Engineer: The target is a bacterial DUF1737 domain-containing protein.

Target sequence: MADAPLTYRLLTGPDDHAFCQRVSDAIAEGYVLYGSPSVTSNGGQVIAAQAVVLPGFNATVGSESAQ

Starting antibody Fv: VH: QVQLVQSGAEVKKPGASVKVSCKASGYTFTFNLMHWVRQAPGQGLEWMGRIFRKDGYTKYAPRLQDRVTMTRDTSTSTVYMELSSLRSEDTAVYYCARLPTMEPPYWGQGTTVTVSS VL: DVVMTQSPLSLPVTLGQPASISCKSSQSFLFPDAPGYFNWFQQRPGQSPRRLIYEVSTRASGVPDRFSGSGSGTDFTLKISRVEAEDVGVYYCMQYLEYPYTFGQGTRLEIK

Backbone model:
């Protein structure tokens, strides 16, 4: 079944309360922040981005890669 | 398979409260967020709020925030929605739902709540 | 609140003919992951809603390929290429970009 949650998501949006709420909800769903947030502009609109990952993402990948 | 099984239909008088349960089964991943949506007869869908099952943190629709309370029992994988000070316009089918961005959504079977004098 | 406006609200269709449902949002979906917060649901008579389309255009598992979704920004469309009797029901667009989450008013599809 291809319905498992993505282990990595890039959350994006305007620099506003709604974007912060979406990041907060992802954390409550069990994601952790991955890296620092980024900010850019697309012609006058601020776009923020925050990567999030499921716990164990690095451990699973590291274990398989170390083999 | 994921199932969301809700408690049975309820008939209430105006001014009373109703508490609807929603039990999740067959789901083994860290599903935390549960939503409640209602539908009055012949009307559209209205989001009521959501609860995180692990910590009980809630967010309610502003129209209902003074009357709705959502709670959970983590030991039974059950969430509850309680609506107080019932009015005739609260007559509706009440659904619990899992509404993830990327994963399949699931809806409970619905619980009919009838408010009549 | 983000307002989702569907048209038409009533859609009688002859069997085998195409159908098209519009949904317009008061909030723009013009950032990279915004499509993930837009769904189409179908509700058959007497049943719970089910997801037809997620991420604007991706068909949910088990949804026939006669259903398609498109759109961006504020304008979204659900199309049925050939309506079948089992397609009778009410169709809702939904946003969960920000709280409170909101649905369109619903489009009632009927066979005429």
């Amino acid at each position: 079944m291809a319905d498992a949650p993505l282990t990595y998501r890039l959350l994006t949006g305007p620099d506003d309360h709604a974007f912060c709420q979406r990041v907060s909800d992802a954390i409550a769903e069990g994601y952790v922040l991955y890296g620092s947030p980024s900010v850019t502009s697309n012609g006058g609109q601020v776009i923020a981005a925050q990567a999030v990952v499921l716990p164990g993402f690095n451990a699973t990948v590291g274990s398989e890669s170390a083999q | 398979q994921v199932q969301l099984v809700q408690s049975g239909a309820e008939v209430k008088k105006p001014g009373a409260s109703v508490k609807v349960s929603c039990k999740a089964s067959g789901y083994t991943f860290t599903f935390n967020l549960m939503h409640w949506v209602r539908q009055a007869p012949g009307q559209g869908l209205e989001w009521m709020g959501r609860i995180f099952r692990k910590d009980g943190y809630t967010k309610y629709a502003p129209r209902l925030q003074d009357r709705v309370t959502m709670t959970r029992d983590t030991s039974t994988s059950t969430v509850y929605m309680e609506l107080s000070s019932l009015r005739s316009e609260d007559t509706a089918v009440y659904y619990c739902a899992r509404l993830p961005t990327m994963e399949p959504p699931y809806w409970g079977q619905g619980t009919t709540v009838t408010v009549s004098s | 609140d983000v307002v989702m406006t569907q048209s038409p609200l009533s859609l009688p269709v002859t069997l085998g003919q195409p159908a098209s449902i519009s949904c317009k949002s008061s909030q723009s979906f013009l950032f990279p992951d915004a499509p993930g917060y837009f769904n189409w649901f179908q509700q058959r008579p007497g049943q719970s809603p089910r997801r037809l389309i997620y991420e604007v255009s991706t068909r949910a598992s088990g949804v026939p390929d006669r259903f398609s979704g498109s759109g961006s920004g504020t304008d979204f469309t659900l199309k049925i290429s050939r309506v079948e009797a089992e397609d009778v029901g009410v169709y809702y667009c939904m946003q969960y970009l920000e709280y409170p989450y909101t649905f369109g008013q619903g489009t009632r599809l009927e066979i005429k």

Analyst: All structures and outcomes are computed, not measured, and reflect how a structure predictor rates each variant's interface.

Engineer: Numbering each chain sequentially, the first step is VH p.Thr30Ser, in CDR-H1. What happens?

Analyst: It ranks about the same. Neither threonine nor the smaller serine holds a steady target contact, so the starting design remains the current lead.

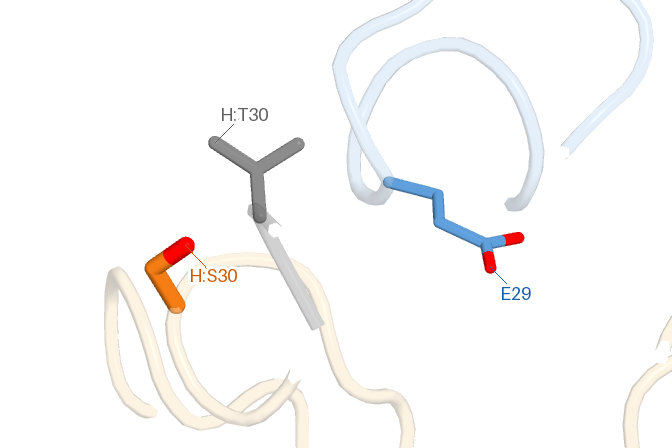
VH p.Thr30Ser near target Glu29, with the old side chain gray, the new one orange and target residues blue. Each close-up shows one of several predicted models, with close polar atoms joined by dashes; the text follows the consensus of the predictions, so the two can differ.

Engineer: What about VL p.Phe31Tyr, in CDR-L1?

Analyst: The modelled interaction gets weaker. Phenylalanine lies against target Thr12, Gly13, Pro14 and Arg22. Tyrosine trades Arg22 for target Ile47 and a hydrogen bond to the Val46 backbone. Accommodating the hydroxyl may draw the ring away from a better position.

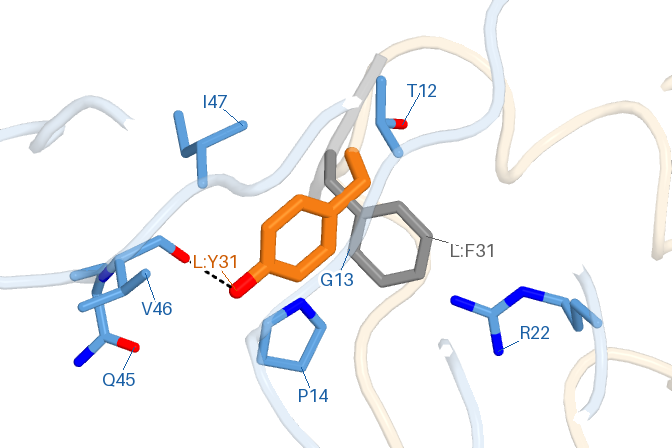
VL p.Phe31Tyr with target Thr12, Pro14, Arg22, Val46 and Ile47.

Engineer: And VH p.Phe31Tyr, in CDR-H1?

Analyst: That is computed to be neutral. The ring goes from grazing target Glu29 to resting on target Pro5, with no evident benefit, so the change is not kept.

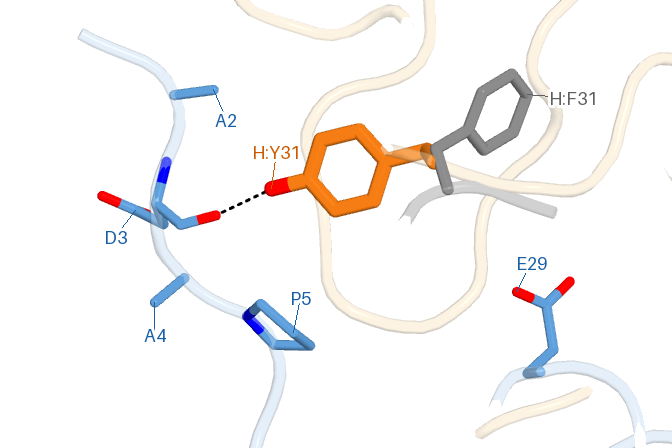
VH p.Phe31Tyr with target Pro5 and Glu29.

Engineer: How does VH p.Phe52Asp, in CDR-H2, fare?

Analyst: It ranks better and becomes the current lead. Phenylalanine sits against target Asp25 and Ala28, whereas aspartate only brushes Ala28. Elsewhere, VH Lys59 gains a hydrogen bond to target Gln21, and VH Met102 meets target Arg9. Removing the bulky ring perhaps lets neighboring residues settle against the target.

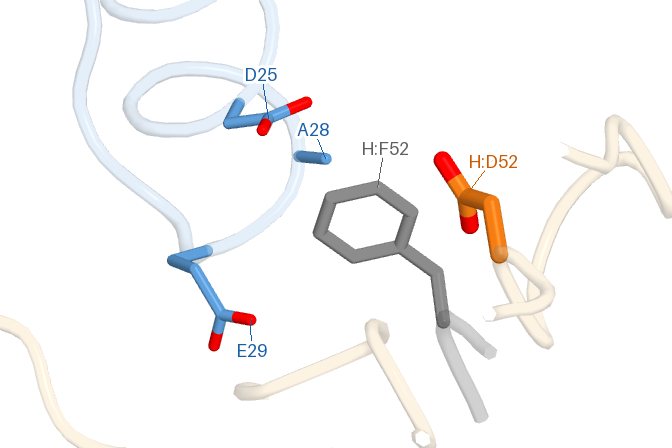
VH p.Phe52Asp with target Asp25, Ala28 and Glu29.

Engineer: Building on that, what does VL p.Tyr99Asp do in CDR-L3?

Analyst: It is computed to be unfavorable. Tyrosine covers target Gln21 and Asp25 and hydrogen-bonds to the latter. Aspartate instead puts a negative charge near Asp25, which probably repels it. The bond from VH Lys59 to target Gln21 also disappears.

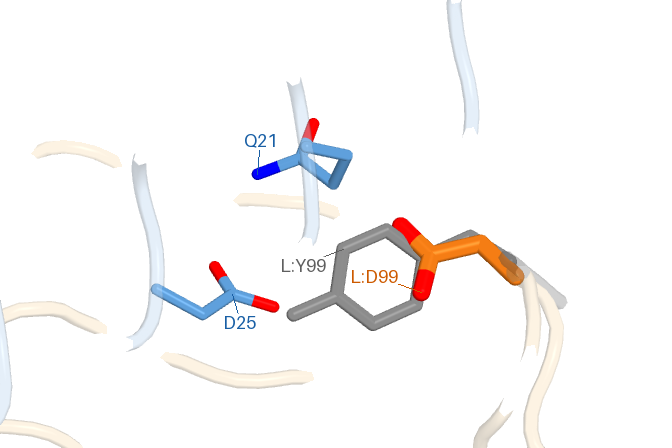
VL p.Tyr99Asp with target Gln21 and Asp25.

Engineer: This step pairs VH p.Phe29Tyr in CDR-H1 with VL p.Tyr96Ser in CDR-L3. What results?

Analyst: The modelled interaction gets stronger, and both join the current lead. VH position 29, previously without a stable contact, now leans on target Pro5. VH Thr30 reaches target Glu29 and Gly30, and the VH Asn32 backbone bonds to Glu29. VL position 96 skims target Arg22 either way. The visible gains are in CDR-H1, but neither change can be credited alone.

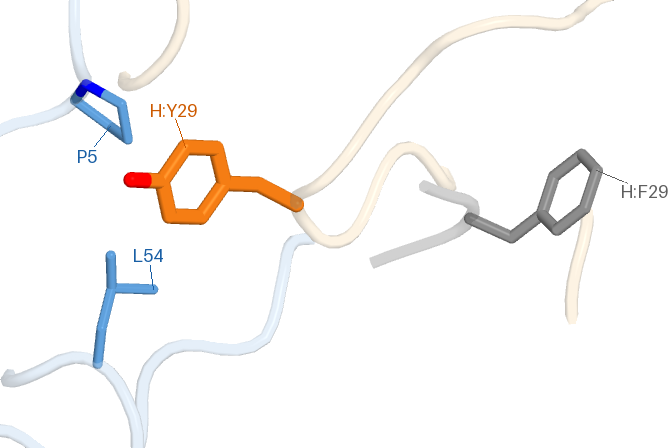
VH p.Phe29Tyr with target Pro5 and Leu54, the old binder laid onto the new pose.

Engineer: What about VL p.Phe31Tyr with VL p.Pro32Tyr, both in CDR-L1?

Analyst: The pair ranks worse. VL Tyr31 again leaves target Arg22 for Ile47, this time bonding to Gln45. VL Tyr32 replaces proline's packing against target Thr12 with a backbone hydrogen bond. VH Thr30 loses its contacts, and VH Thr101 its backbone bond to target Arg9. Since VL p.Phe31Tyr is unfavorable alone, the proline's role is unclear.

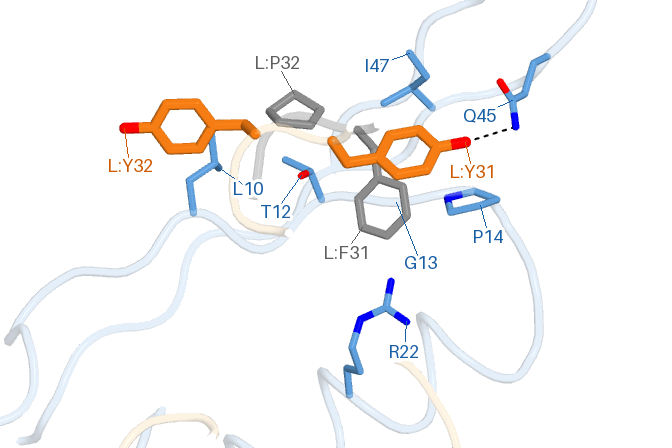
VL p.Phe31Tyr and p.Pro32Tyr with target Thr12, Arg22, Gln45 and Ile47.

Engineer: And VH p.Pro104His, in CDR-H3?

Analyst: The ranking hardly moves, so proline stays. Either residue touches target Asp3. VH Met102 picks up target Leu6, while the same VH Thr30 and Thr101 contacts vanish, suggesting that they are dispensable.

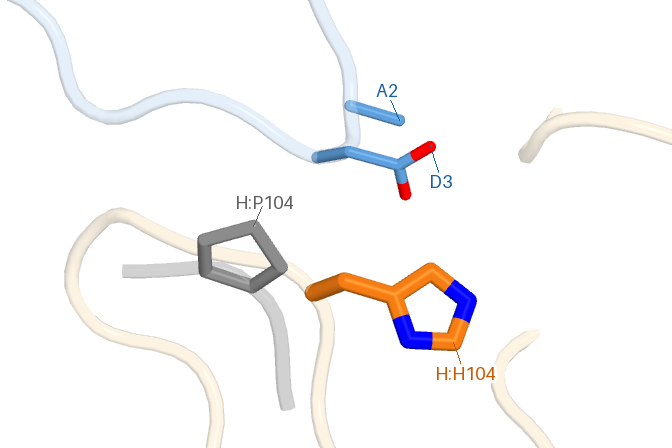
VH p.Pro104His with target Ala2 and Asp3.

Engineer: How about VH p.Asn32His, in CDR-H1?

Analyst: That change is computed to be unfavorable. Both residues hydrogen-bond to the backbone of target Ala28, and histidine adds a backbone-to-backbone bond there. However, target Glu29 loses its bond to this position and its contact with VH Thr30. The larger ring may shift the loop.

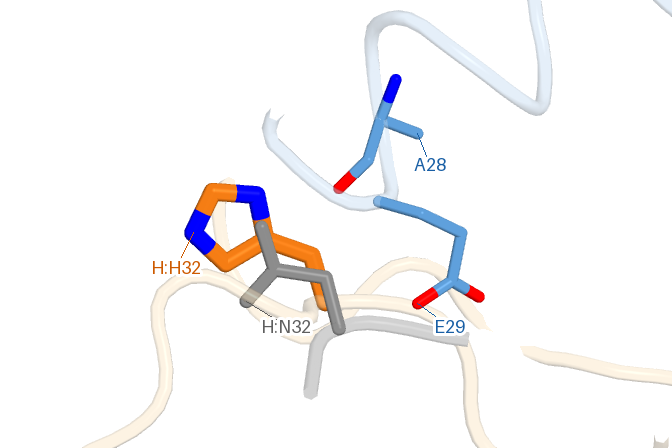
VH p.Asn32His with target Ala28 and Glu29.

Engineer: What comes of VH p.Lys59Gln, in CDR-H2?

Analyst: It ranks level with the current lead, which keeps lysine. Both side chains hydrogen-bond to target Gln21, so the positive charge seems unnecessary.

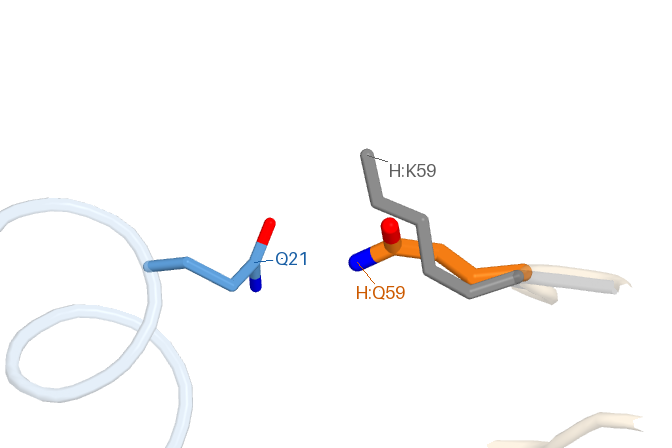
VH p.Lys59Gln with target Gln21.

Engineer: Next come VL p.Phe31Asn in CDR-L1 and VL p.Leu97Asp in CDR-L3. How do they fare?

Analyst: Together they rank far worse. In the current lead, VL Phe31 spans target Thr12 to Pro14 and Arg22, while the VL Leu97 backbone bonds to Arg22. The variant cannot be placed reliably on the target, so its contacts offer no explanation. Losing hydrophobic side chains is a plausible cause.

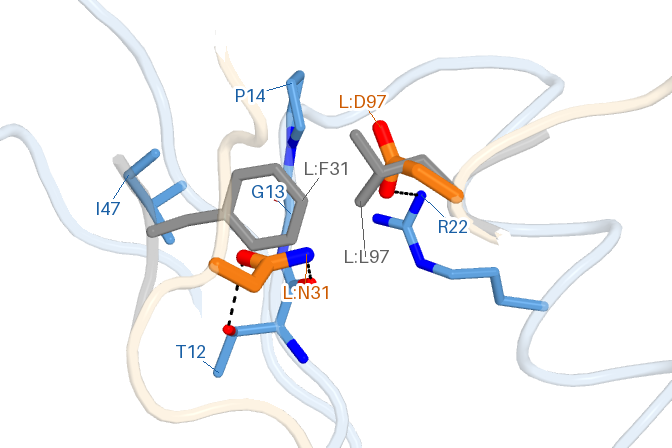
VL p.Phe31Asn and p.Leu97Asp with target Thr12, Gly13, Pro14 and Arg22.

Engineer: What if VH p.Tyr29Phe in CDR-H1 accompanies VL p.Tyr99Asn in CDR-L3?

Analyst: The modelled interaction gets much weaker. VH Phe29 lets go of target Pro5, and VH Thr30 and Asn32 lose target Glu29. VL Asn99 scarcely reaches target Gln21 and lacks tyrosine's packing and bond with Asp25. Both sites lose contacts, so both may contribute.

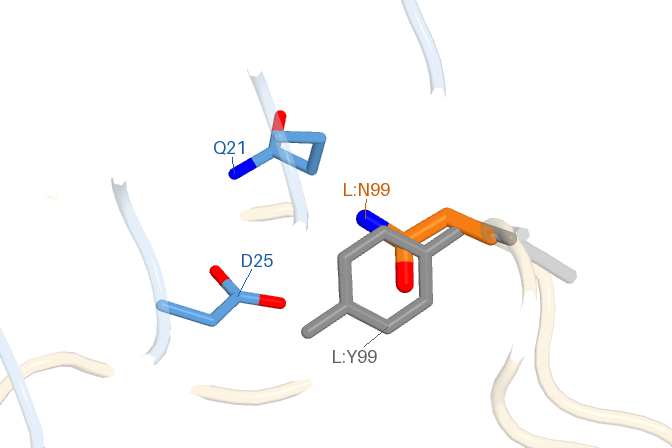
VL p.Tyr99Asn with target Gln21 and Asp25.

Engineer: And VL p.Asp33Asn, in CDR-L1?

Analyst: It ranks worse. Aspartate nestles against target Leu11 and Thr12, hydrogen-bonding to Thr12's backbone and side chain. Asparagine keeps its own backbone bond to Thr12, but its side chain bonds to the target Leu10 backbone. This strand apparently suits a carboxylate, whose oxygens both accept hydrogen bonds, better than an amide.

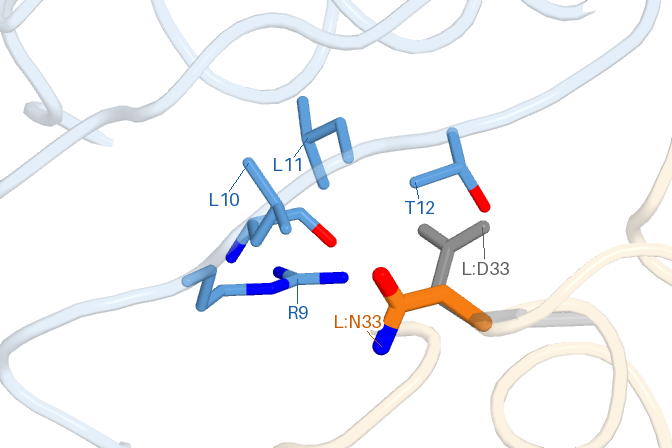
VL p.Asp33Asn with target Leu10, Leu11 and Thr12.

Engineer: What about VH p.Arg50Ser in CDR-H2 with VL p.Phe31Leu in CDR-L1?

Analyst: This step is computed to be strongly unfavorable. Serine forfeits arginine's salt bridge to target Asp25. Leucine keeps target Gly13 and gains Ile47, but loses Thr12, Pro14 and Arg22. CDR-H1 contacts also rearrange. The costs of the missing charge and missing ring cannot be separated.

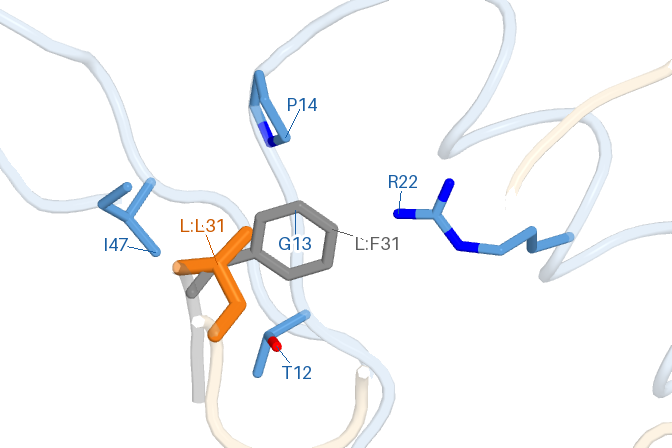
VL p.Phe31Leu with target Thr12, Gly13, Pro14, Arg22 and Ile47.

Engineer: How does VH p.Glu103Phe, in CDR-H3, compare?

Analyst: It ranks better and enters the current lead. Glutamate touches only target Pro5, while phenylalanine also lies against target Glu29 and Tyr31. The VH Met102 backbone gains a bond to target Arg9. The ring probably fills this patch better, and removing a negative charge near Glu29 may help too.

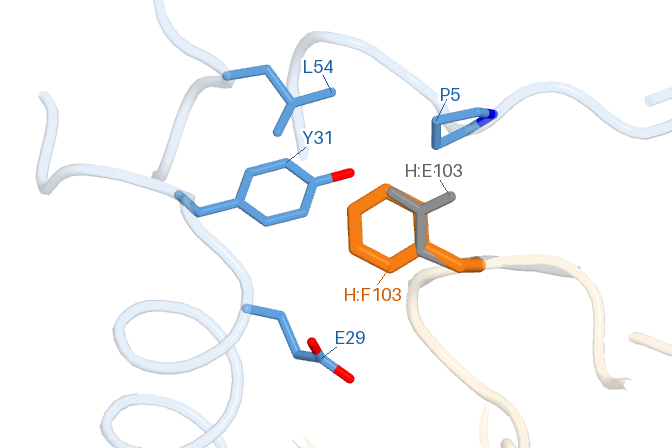
VH p.Glu103Phe with target Pro5, Glu29 and Tyr31.

Engineer: And VL p.Ser61Asn, in CDR-L2?

Analyst: The modelled interaction is essentially unchanged, so serine stays. It grazes target Ala2 and Asp3, whereas asparagine bonds to the target Met1 backbone. A bond to a possibly mobile chain end may be worth little.

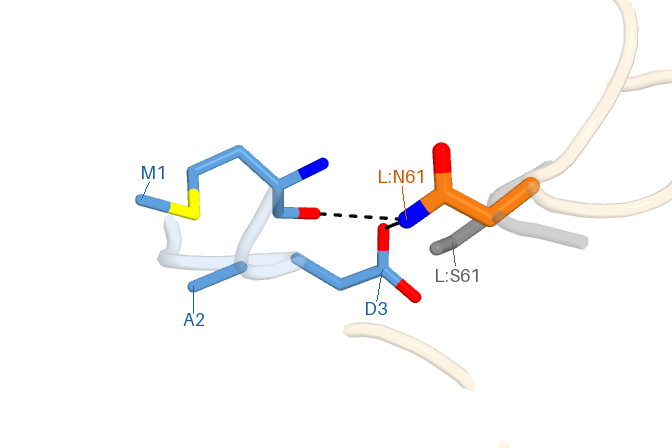
VL p.Ser61Asn with target Met1, Ala2 and Asp3.

Engineer: Which design ranks best overall?

Analyst: The one carrying VH p.Phe29Tyr, p.Phe52Asp and p.Glu103Phe, plus VL p.Tyr96Ser. It ranks far better than the start, and its interface is predicted with confidence.

Its sequence: VH: QVQLVQSGAEVKKPGASVKVSCKASGYTYTFNLMHWVRQAPGQGLEWMGRIDRKDGYTKYAPRLQDRVTMTRDTSTSTVYMELSSLRSEDTAVYYCARLPTMFPPYWGQGTTVTVSS VL: DVVMTQSPLSLPVTLGQPASISCKSSQSFLFPDAPGYFNWFQQRPGQSPRRLIYEVSTRASGVPDRFSGSGSGTDFTLKISRVEAEDVGVYYCMQSLEYPYTFGQGTRLEIK

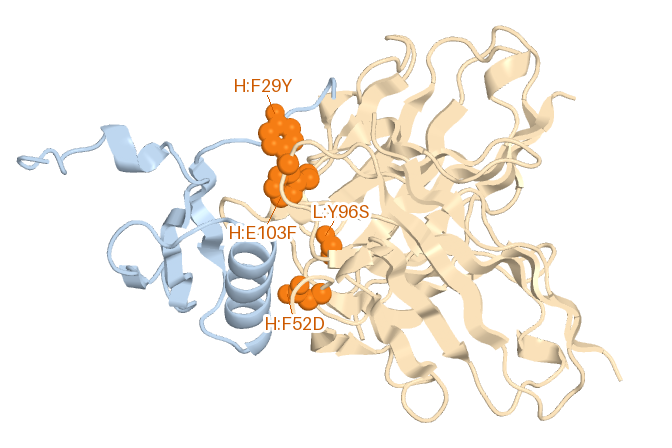
The final complex, target pale blue and binder pale orange, with side chains that differ from the start as orange spheres.

Engineer: What does this target want from a binder?

Analyst: Around target Thr12, the predictions favor phenylalanine at VL 31, which also reaches Arg22, and a hydrogen-bond-accepting aspartate at VL 33. Along the target helix, they favor VL Tyr99 against Gln21 and Asp25, and compact VH Asn32 at Ala28 and Glu29. VH Arg50 and Arg98 form modelled salt bridges to target Asp25 and Glu29 respectively, though neither is changed alone. VH 59 accepts lysine or glutamine as a hydrogen-bond donor. Near target Pro5, they favor an aromatic ring at VH 103, with VH Tyr29 supported only alongside VL Ser96.

They argue against a bulky phenylalanine at VH 52, histidine at VH 32, an added hydroxyl at VL 31, an amide at VL 33, and an acid at VL 99 facing target Asp25.